The target was a SnoaL-like domain-containing protein from Pseudomonadota, with the sequence: MTPGVFRDLSERLTQAFVKGDFDLYRQIMVLPVRIEPRDGKPYTMETETELNQDFELYHKVTRLHGITDIYREILDIAEPGEDGTVAVTCLVHMLRQAGRAVDPFRAAFHFRETPDGWRLFRVQSSLGHINWTLGQGGIEDGSFT

The starting binder, a 63-residue miniprotein, had the sequence: LTEKEIRRMIMEVVEGMELKVVGIQYHLIIYKDDLSKDLYEETAKFADEMNEKFDKIKAKLRA

A model of the two together, with the target as the first chain:
Amino acid sequence: MTPGVFRDLSERLTQAFVKGDFDLYRQIMVLPVRIEPRDGKPYTMETETELNQDFELYHKVTRLHGITDIYREILDIAEPGEDGTVAVTCLVHMLRQAGRAVDPFRAAFHFRETPDGWRLFRVQSSLGHINWTLGQGGIEDGSFT
Amino acid sequence: LTEKEIRRMIMEVVEGMELKVVGIQYHLIIYKDDLSKDLYEETAKFADEMNEKFDKIKAKLRA
């Protein structure tokens, strides 16, 4: 995993969410996909139907907040783990034209190498899914707890 | 206030309500295994019906 490869995957992920393009999103992801939001318990999506359901909600939230771009500022690219997976820690900026929808928040994107390239299979976030939908965009610095 | 301005103000309130319904749908995803099948399905149906109503009224407010 390199900064250039991550930036390409990150830009494609942004386009998927902003345009509501699940086919593009599905090409970036590899099942099972685990989501670890700051609020609520972690959940795992085992099927494409579950993945699409989650994607449609996130797309809807981005649309309702008027988000036009999502910029993922690289903080760290970890060395590969024993399983060959790589974690990229970012500061995430949810942007409306020139402003922010929420304060920047930390996330870790976990990638697995596949025959087709690096694919996203786990996301940890300091932004809460529940808090964000209720207009509570608070961000706590530190670990993903 | 003009009608157009009033429609925009109502649209913003409707979209705020729509965001709350997304919150319901996220709770269903997060806590699926902690809910009975009947309660999950009934709550999901409620969210779907609300979203259909939001779509209808938003189309009229946009026109």

The site comprised two helical regions of the target, E50 to H65 and H129 to L134, together with a loop spanning P37 to K41 and the strand residues Y43 and T44. The binder met it mainly through its first helix, from E15 to D34. All structures and binding outcomes here were predicted, with no experimental measurements behind them.

## Candidate 1: V22F and I29Q

For V22F with I29Q, predicted binding was far lower than for the starting design. On the binder's first helix, V22 had nestled among target L57, K60, V61 and T133, and I29 had rested against target Y43 and Q53. The variant could not be placed reliably on the target. Crowding by phenylalanine or the polarity of glutamine could have been responsible, and both mutations were discarded.

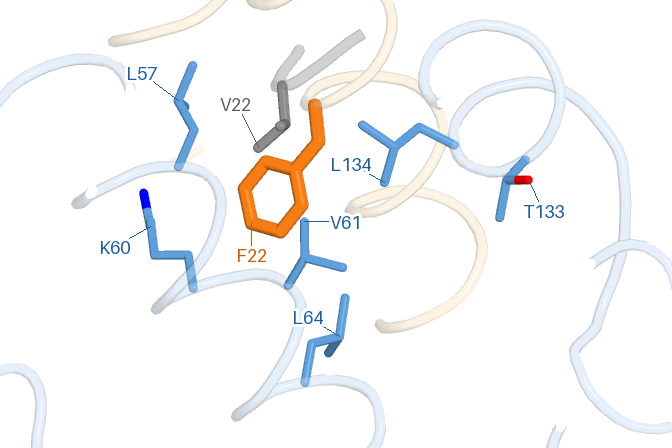
Binder mutation V22F near target L57, K60, V61 and T133, with the old side chain gray, the new one orange and target residues blue. Only one of the repeated predictions is pictured each time, with dashes for its possible hydrogen bonds; the text counts only contacts that most of the models share.

## Candidate 2: I30K

In silico, I30K lowered affinity for the target. Binder I30 had lain against target G40, K41, Y43 and I130. Lysine gave up that packing for a salt bridge and a backbone hydrogen bond with target D39. Such polar interactions compete with water, and apparently did not repay the lost nonpolar contact. The starting design remained the current lead.

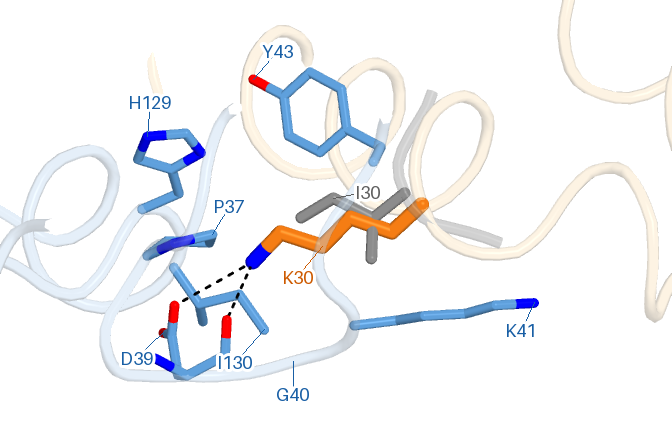
Binder mutation I30K with target D39, G40, K41, Y43 and I130.

## Candidate 3: Y26W

The Y26W variant gained predicted affinity. Binder Y26 had sat between the target's helical regions, touching L57, H129 and T133 and hydrogen-bonding to the backbone of Y58. Tryptophan kept the packing, extended it to target Y58 and V61, and hydrogen-bonded to target D54 instead. Its larger ring probably filled the space better while still offering a donor, the indole NH. Nearby, binder I29 gained contact with target D54, and binder I30 lost target I130. This variant became the current lead.

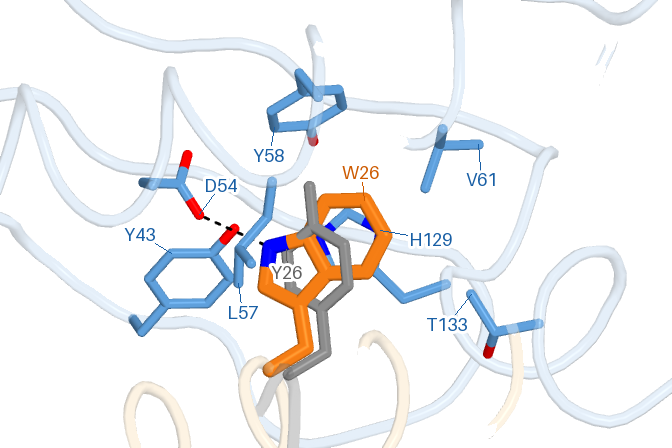
Binder mutation Y26W among target D54, L57, Y58, V61, H129 and T133.

## Candidate 4: H27F and I29Q

Versus the current lead, H27F with I29Q was predicted to bind worse. Phenylalanine at binder position 27 touched target I130, as histidine had. Glutamine at position 29 kept target Q53 but lost Y43 and D54. The contacts made I29Q the likelier cause, although neither mutation was tested alone. Neither was kept.

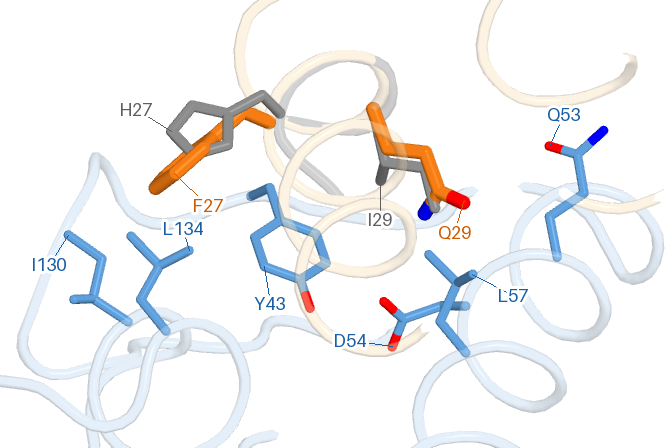
Binder mutations I29Q and H27F with target Y43, Q53, D54 and I130.

## Candidate 5: L19F, K20D and I30L

The binder was altered by L19F, K20D and I30L, and its modelled grip on the target loosened. At binder position 19, phenylalanine kept target L64 and H65 but exchanged V61 for T133. Binder K20 had lain along target L134 and hydrogen-bonded to its backbone, whereas the shorter aspartate only grazed it. Leucine at position 30 traded target H129 for G40, and binder I29 lost target Q53. No single change could be blamed, and all were dropped.

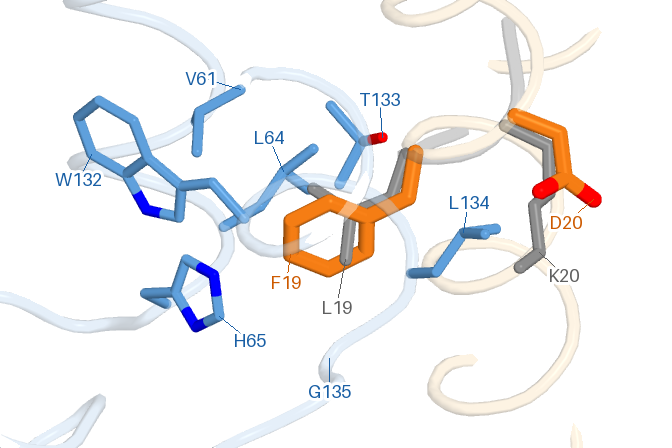
Binder mutations L19F and K20D near target V61, L64, H65, T133 and L134.

## Candidate 6: I30M

For I30M, computed binding was higher. In the current lead, binder I30 had touched target K41, Y43 and H129; methionine touched G40, K41 and Y43. Its flexible, unbranched side chain may have followed the loop's contour more closely. Leucine had reached the same residues in candidate 5, however, so the contacts alone did not explain the gain. I30M joined Y26W in the current lead.

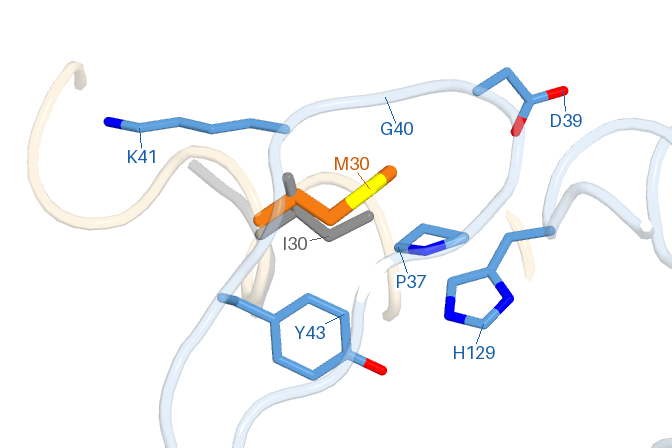
Binder mutation I30M beside target G40, K41, Y43 and H129.

## Candidate 7: Y31E

In silico, Y31E left affinity essentially unaltered. Binder Y31 had leaned on target K41 and hydrogen-bonded to its backbone. Glutamate made no lasting contact, despite the opposite charge on that lysine, and binder M30 shifted from target K41 to I130. The tyrosine's interactions therefore seemed dispensable, but with no gain from the swap, Y31 stayed.

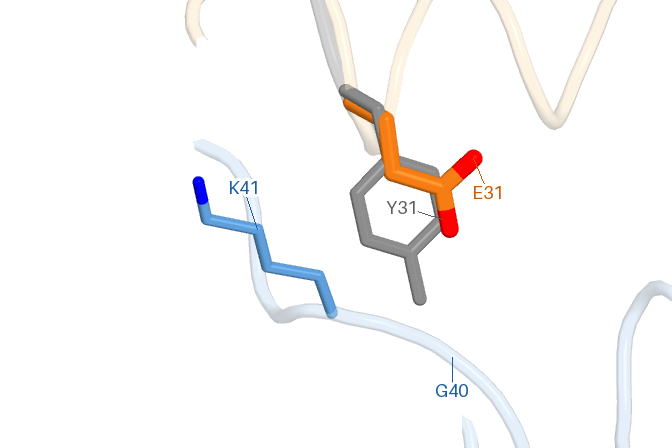
Binder mutation Y31E next to target G40 and K41.

## Candidate 8: M30D

The M30D variant suffered a large loss of predicted affinity. Binder M30 had covered target G40, K41 and Y43, whereas aspartate reached only Y43. A short, charged side chain probably left the loop uncovered while being costly to draw out of water. As with lysine, charge appeared ill suited to this position, and methionine was retained.

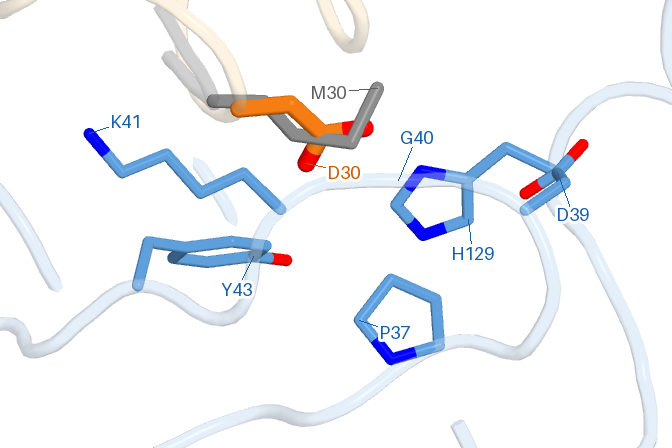
Binder mutation M30D facing target G40, K41 and Y43.

## Candidate 9: M30W

Versus the current lead, M30W bound worse in the model. Tryptophan preserved methionine's contacts with target G40, K41 and Y43 and added H129 and I130, but neighboring binder Y31 lost its hydrogen bond to the target K41 backbone. Since Y31E had shed that bond harmlessly, an awkward fit of the rigid ring seemed the better explanation. Broader contact had not meant a better design, and M30 stayed.

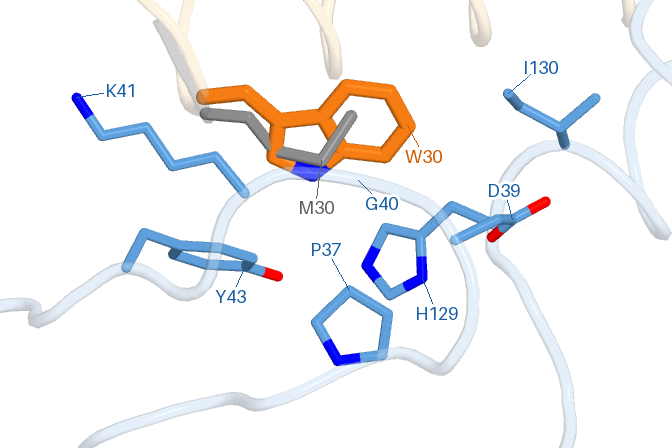
Binder mutation M30W with target G40, K41, Y43, H129 and I130.

## Candidate 10: K32R

The binder was altered by K32R, and its predicted grip stayed much as it was. Neither lysine nor arginine at this first-helix position engaged the target steadily, although binder M30 lost contact with target K41. The swap preserved the positive charge, consistent with its neutral outcome, and was not carried forward.

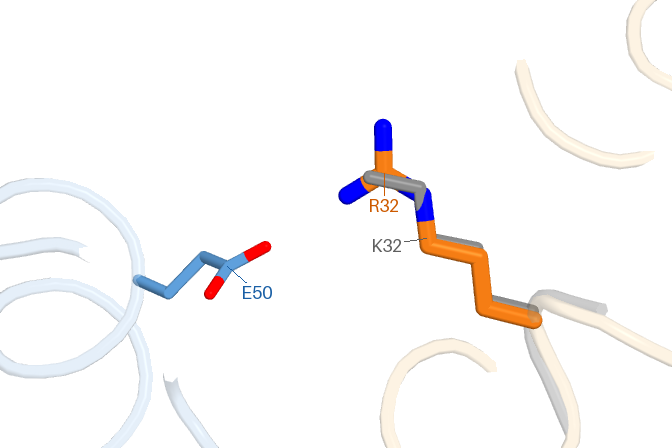
Binder mutation K32R and target E50.

## Candidate 11: I29D

For I29D, predicted binding was lower. Binder I29 had touched target Y43 and Q53. Aspartate kept only Y43 and brought a negative charge close to target D54, the hydrogen-bond partner of binder W26. Repulsion and reduced packing plausibly outweighed a new hydrogen bond between W26 and target Y43. Together with the glutamine variants, this suggested a preference for a nonpolar residue, and I29 was kept.

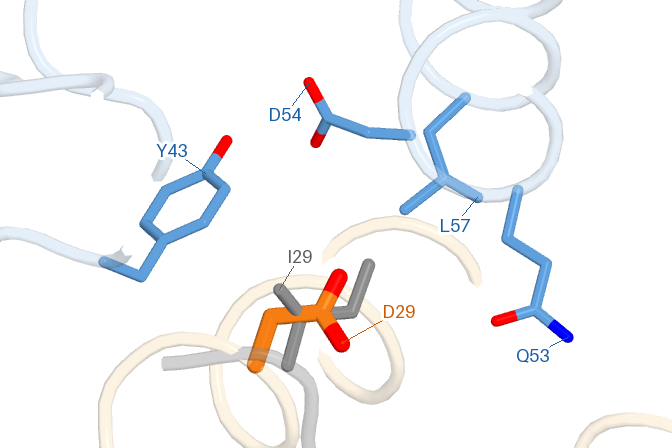
Binder mutation I29D near target Y43, Q53 and D54.

## Candidate 12: E15K

In silico, E15K made no appreciable difference to affinity. At one end of the interface, binder E15 had rested against target L64, and lysine did likewise. Both side chains have a nonpolar stem that can touch leucine while the charged tip stays in water, which may explain why charge reversal was tolerated. The current lead was unchanged.

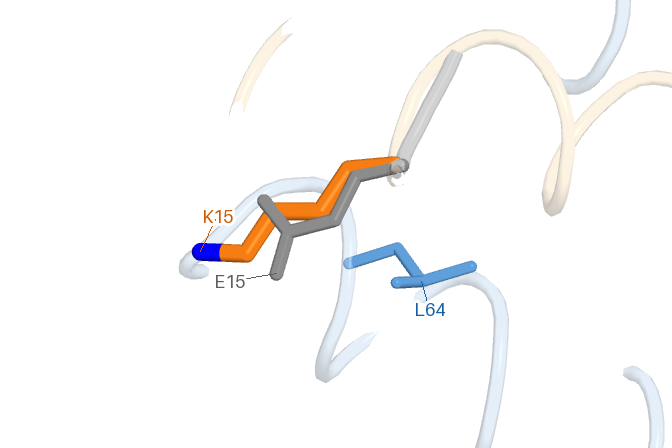
Binder mutation E15K beside target L64.

## Candidate 13: I6V, G23H and Y40R

The variant carrying I6V, G23H and Y40R gained predicted affinity. Binder G23, lacking a side chain, had only brushed target T133; histidine packed against both I130 and T133. Binder position 6 made no persistent contact before or after, and Y40R, on the second helix, removed a glancing contact with target Q53. Elsewhere, binder K32 formed a salt bridge with target E50, while binder M30 lost target K41.

Replacing glycine could have filled a gap and steadied the helix, but no variant isolated that effect. All three mutations entered the current lead.

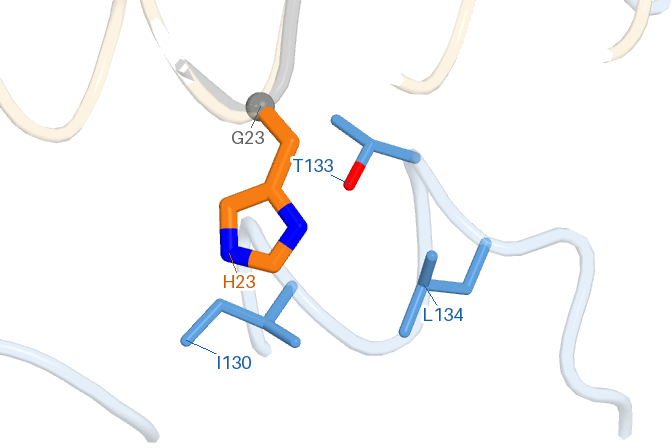
Binder mutation G23H against target I130, T133 and L134.

## Candidate 14: R8E and H27E

Versus the current lead, R8E with H27E was predicted to bind better. Binder position 8 had no regular target partner in either form. Glutamate at position 27 abandoned histidine's contact with target I130, while binder H23, one helical turn away, gained target H129. H23 may have settled more favorably, or the more negative net charge may have helped; the contacts left the cause unclear. Both mutations were carried forward.

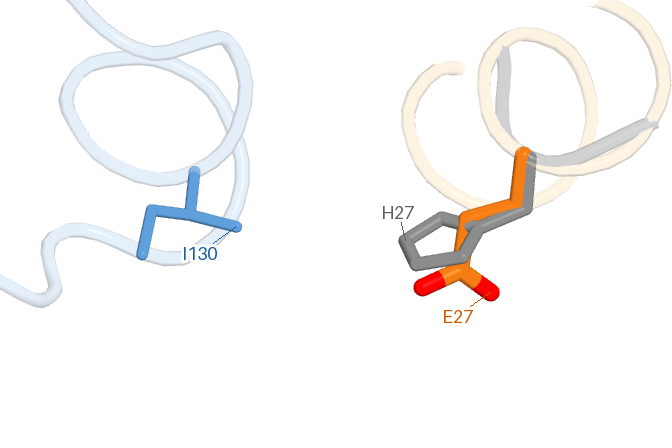
Binder mutation H27E and target I130.

## Candidate 15: E15V, V22L and W26Y

The binder was altered by E15V, V22L and W26Y, and its modelled grip loosened greatly. Valine at binder position 15 still touched target L64, but leucine at 22 lost target T133. Tyrosine at 26 lost both the hydrogen bond to target D54 and a contact that tryptophan had by then made with target W132. Binder L19 also lost target V61.

New contacts from binder E18 to target K60 and binder H23 to target T133 evidently did not compensate. Candidate 3 made W26Y a likely contributor, though V22L may have added to the loss. The set was discarded.

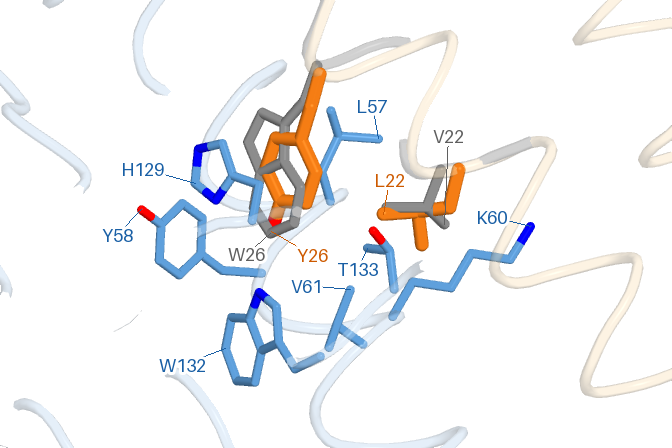
Binder mutations W26Y and V22L among target L57, Y58, K60, V61, W132 and T133.

## Candidate 16: L19Q and W26T

For L19Q with W26T, computed binding was far lower. Binder L19 had covered target V61, L64 and T133, while binder W26 had bridged the target's helical regions. With polar glutamine and small threonine in their places, no dependable bound arrangement emerged. Loss of hydrophobic packing was the probable reason, although each mutation's share was unknown. Both were rejected.

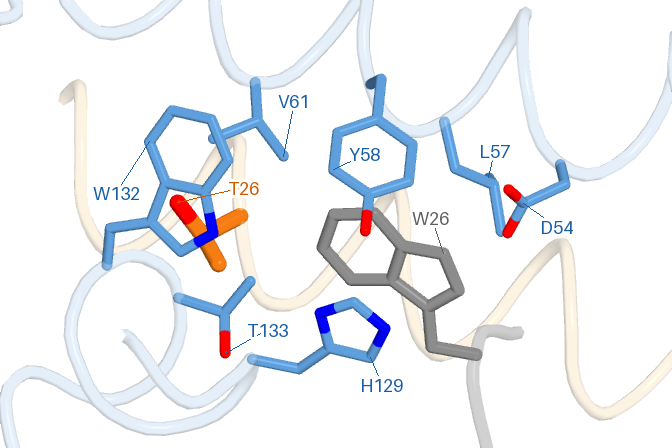
Binder mutation W26T, overlaid on the earlier design's pose, with target D54, L57, Y58, V61, W132 and T133.

## Candidate 17: E15D

In silico, E15D left affinity about where it had been. The shorter aspartate still reached target L64. Binder E18 gained packing against target K60 and a salt bridge with target R63, while binder N51, on the second helix, lost its hydrogen bond to K60. Position 15 again appeared permissive, and glutamate was retained.

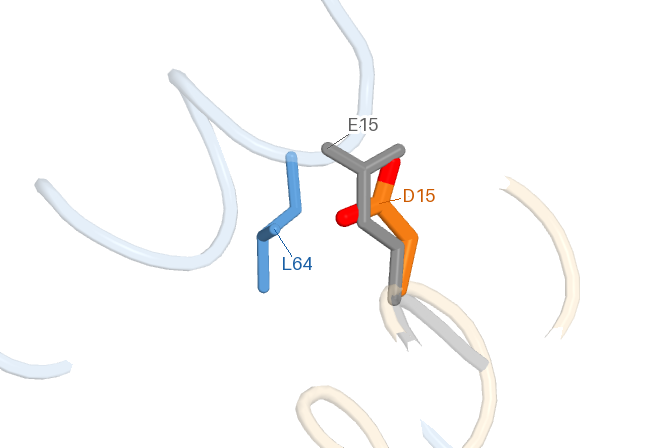
Binder mutation E15D next to target L64.

## Candidate 18: K32M

The K32M variant lost predicted affinity by a wide margin. Binder K32 had formed a salt bridge with target E50 since candidate 13, and uncharged methionine made no stable contact. Binder K20, H23 and I29 also lost target L134, H129 and D54, respectively, although binder E18 gained target K60. These scattered changes suggested that the salt bridge helped position the whole helix. The earlier neutral swap to arginine had preserved the charge and preceded this bridge. K32 was kept.

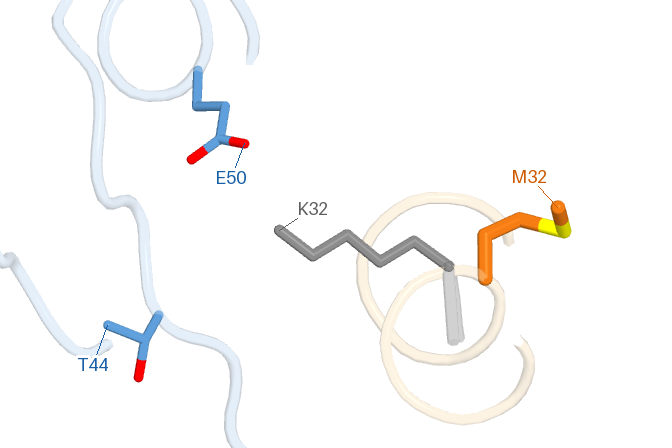
Binder mutation K32M near target T44 and E50.

## The final design

The best design was candidate 14, which carried I6V, R8E, G23H, Y26W, H27E, I30M and Y40R. It was predicted to bind far better than the starting design, with a confidently modelled interface. Its sequence was: LTEKEVREMIMEVVEGMELKVVHIQWELIMYKDDLSKDLREETAKFADEMNEKFDKIKAKLRA

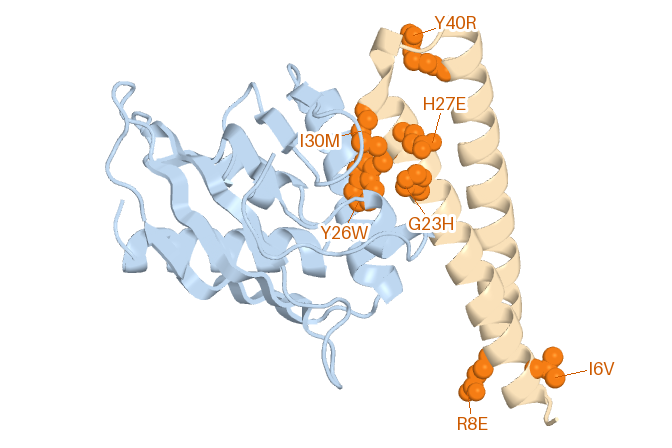
The final complex, with the target pale blue, the binder pale orange and side chains that differ from the start shown as orange spheres.

## What the target wanted

The predictions favored a helix centered on tryptophan at binder position 26, packed between the target's helical regions and hydrogen-bonded to target D54. Binder L19 and V22 covered the patch around target V61 and T133, and H23 lay against target H129 and I130, although these positions were only changed alongside others. Farther along, the models preferred nonpolar isoleucine at binder position 29, flexible methionine at 30 against target G40 and Y43, and a positive charge at 32 opposite target E50. Binder positions 15 and 31 tolerated the substitutions tried, and position 27 did not need to touch the target.

The predictions disfavored charge or a bulky ring at binder position 30, an acid at 29 beside target D54, a smaller residue at 26, and removal of the charge at 32. Larger residues at 19 or 22 appeared only in combinations predicted to bind worse, and so called for caution.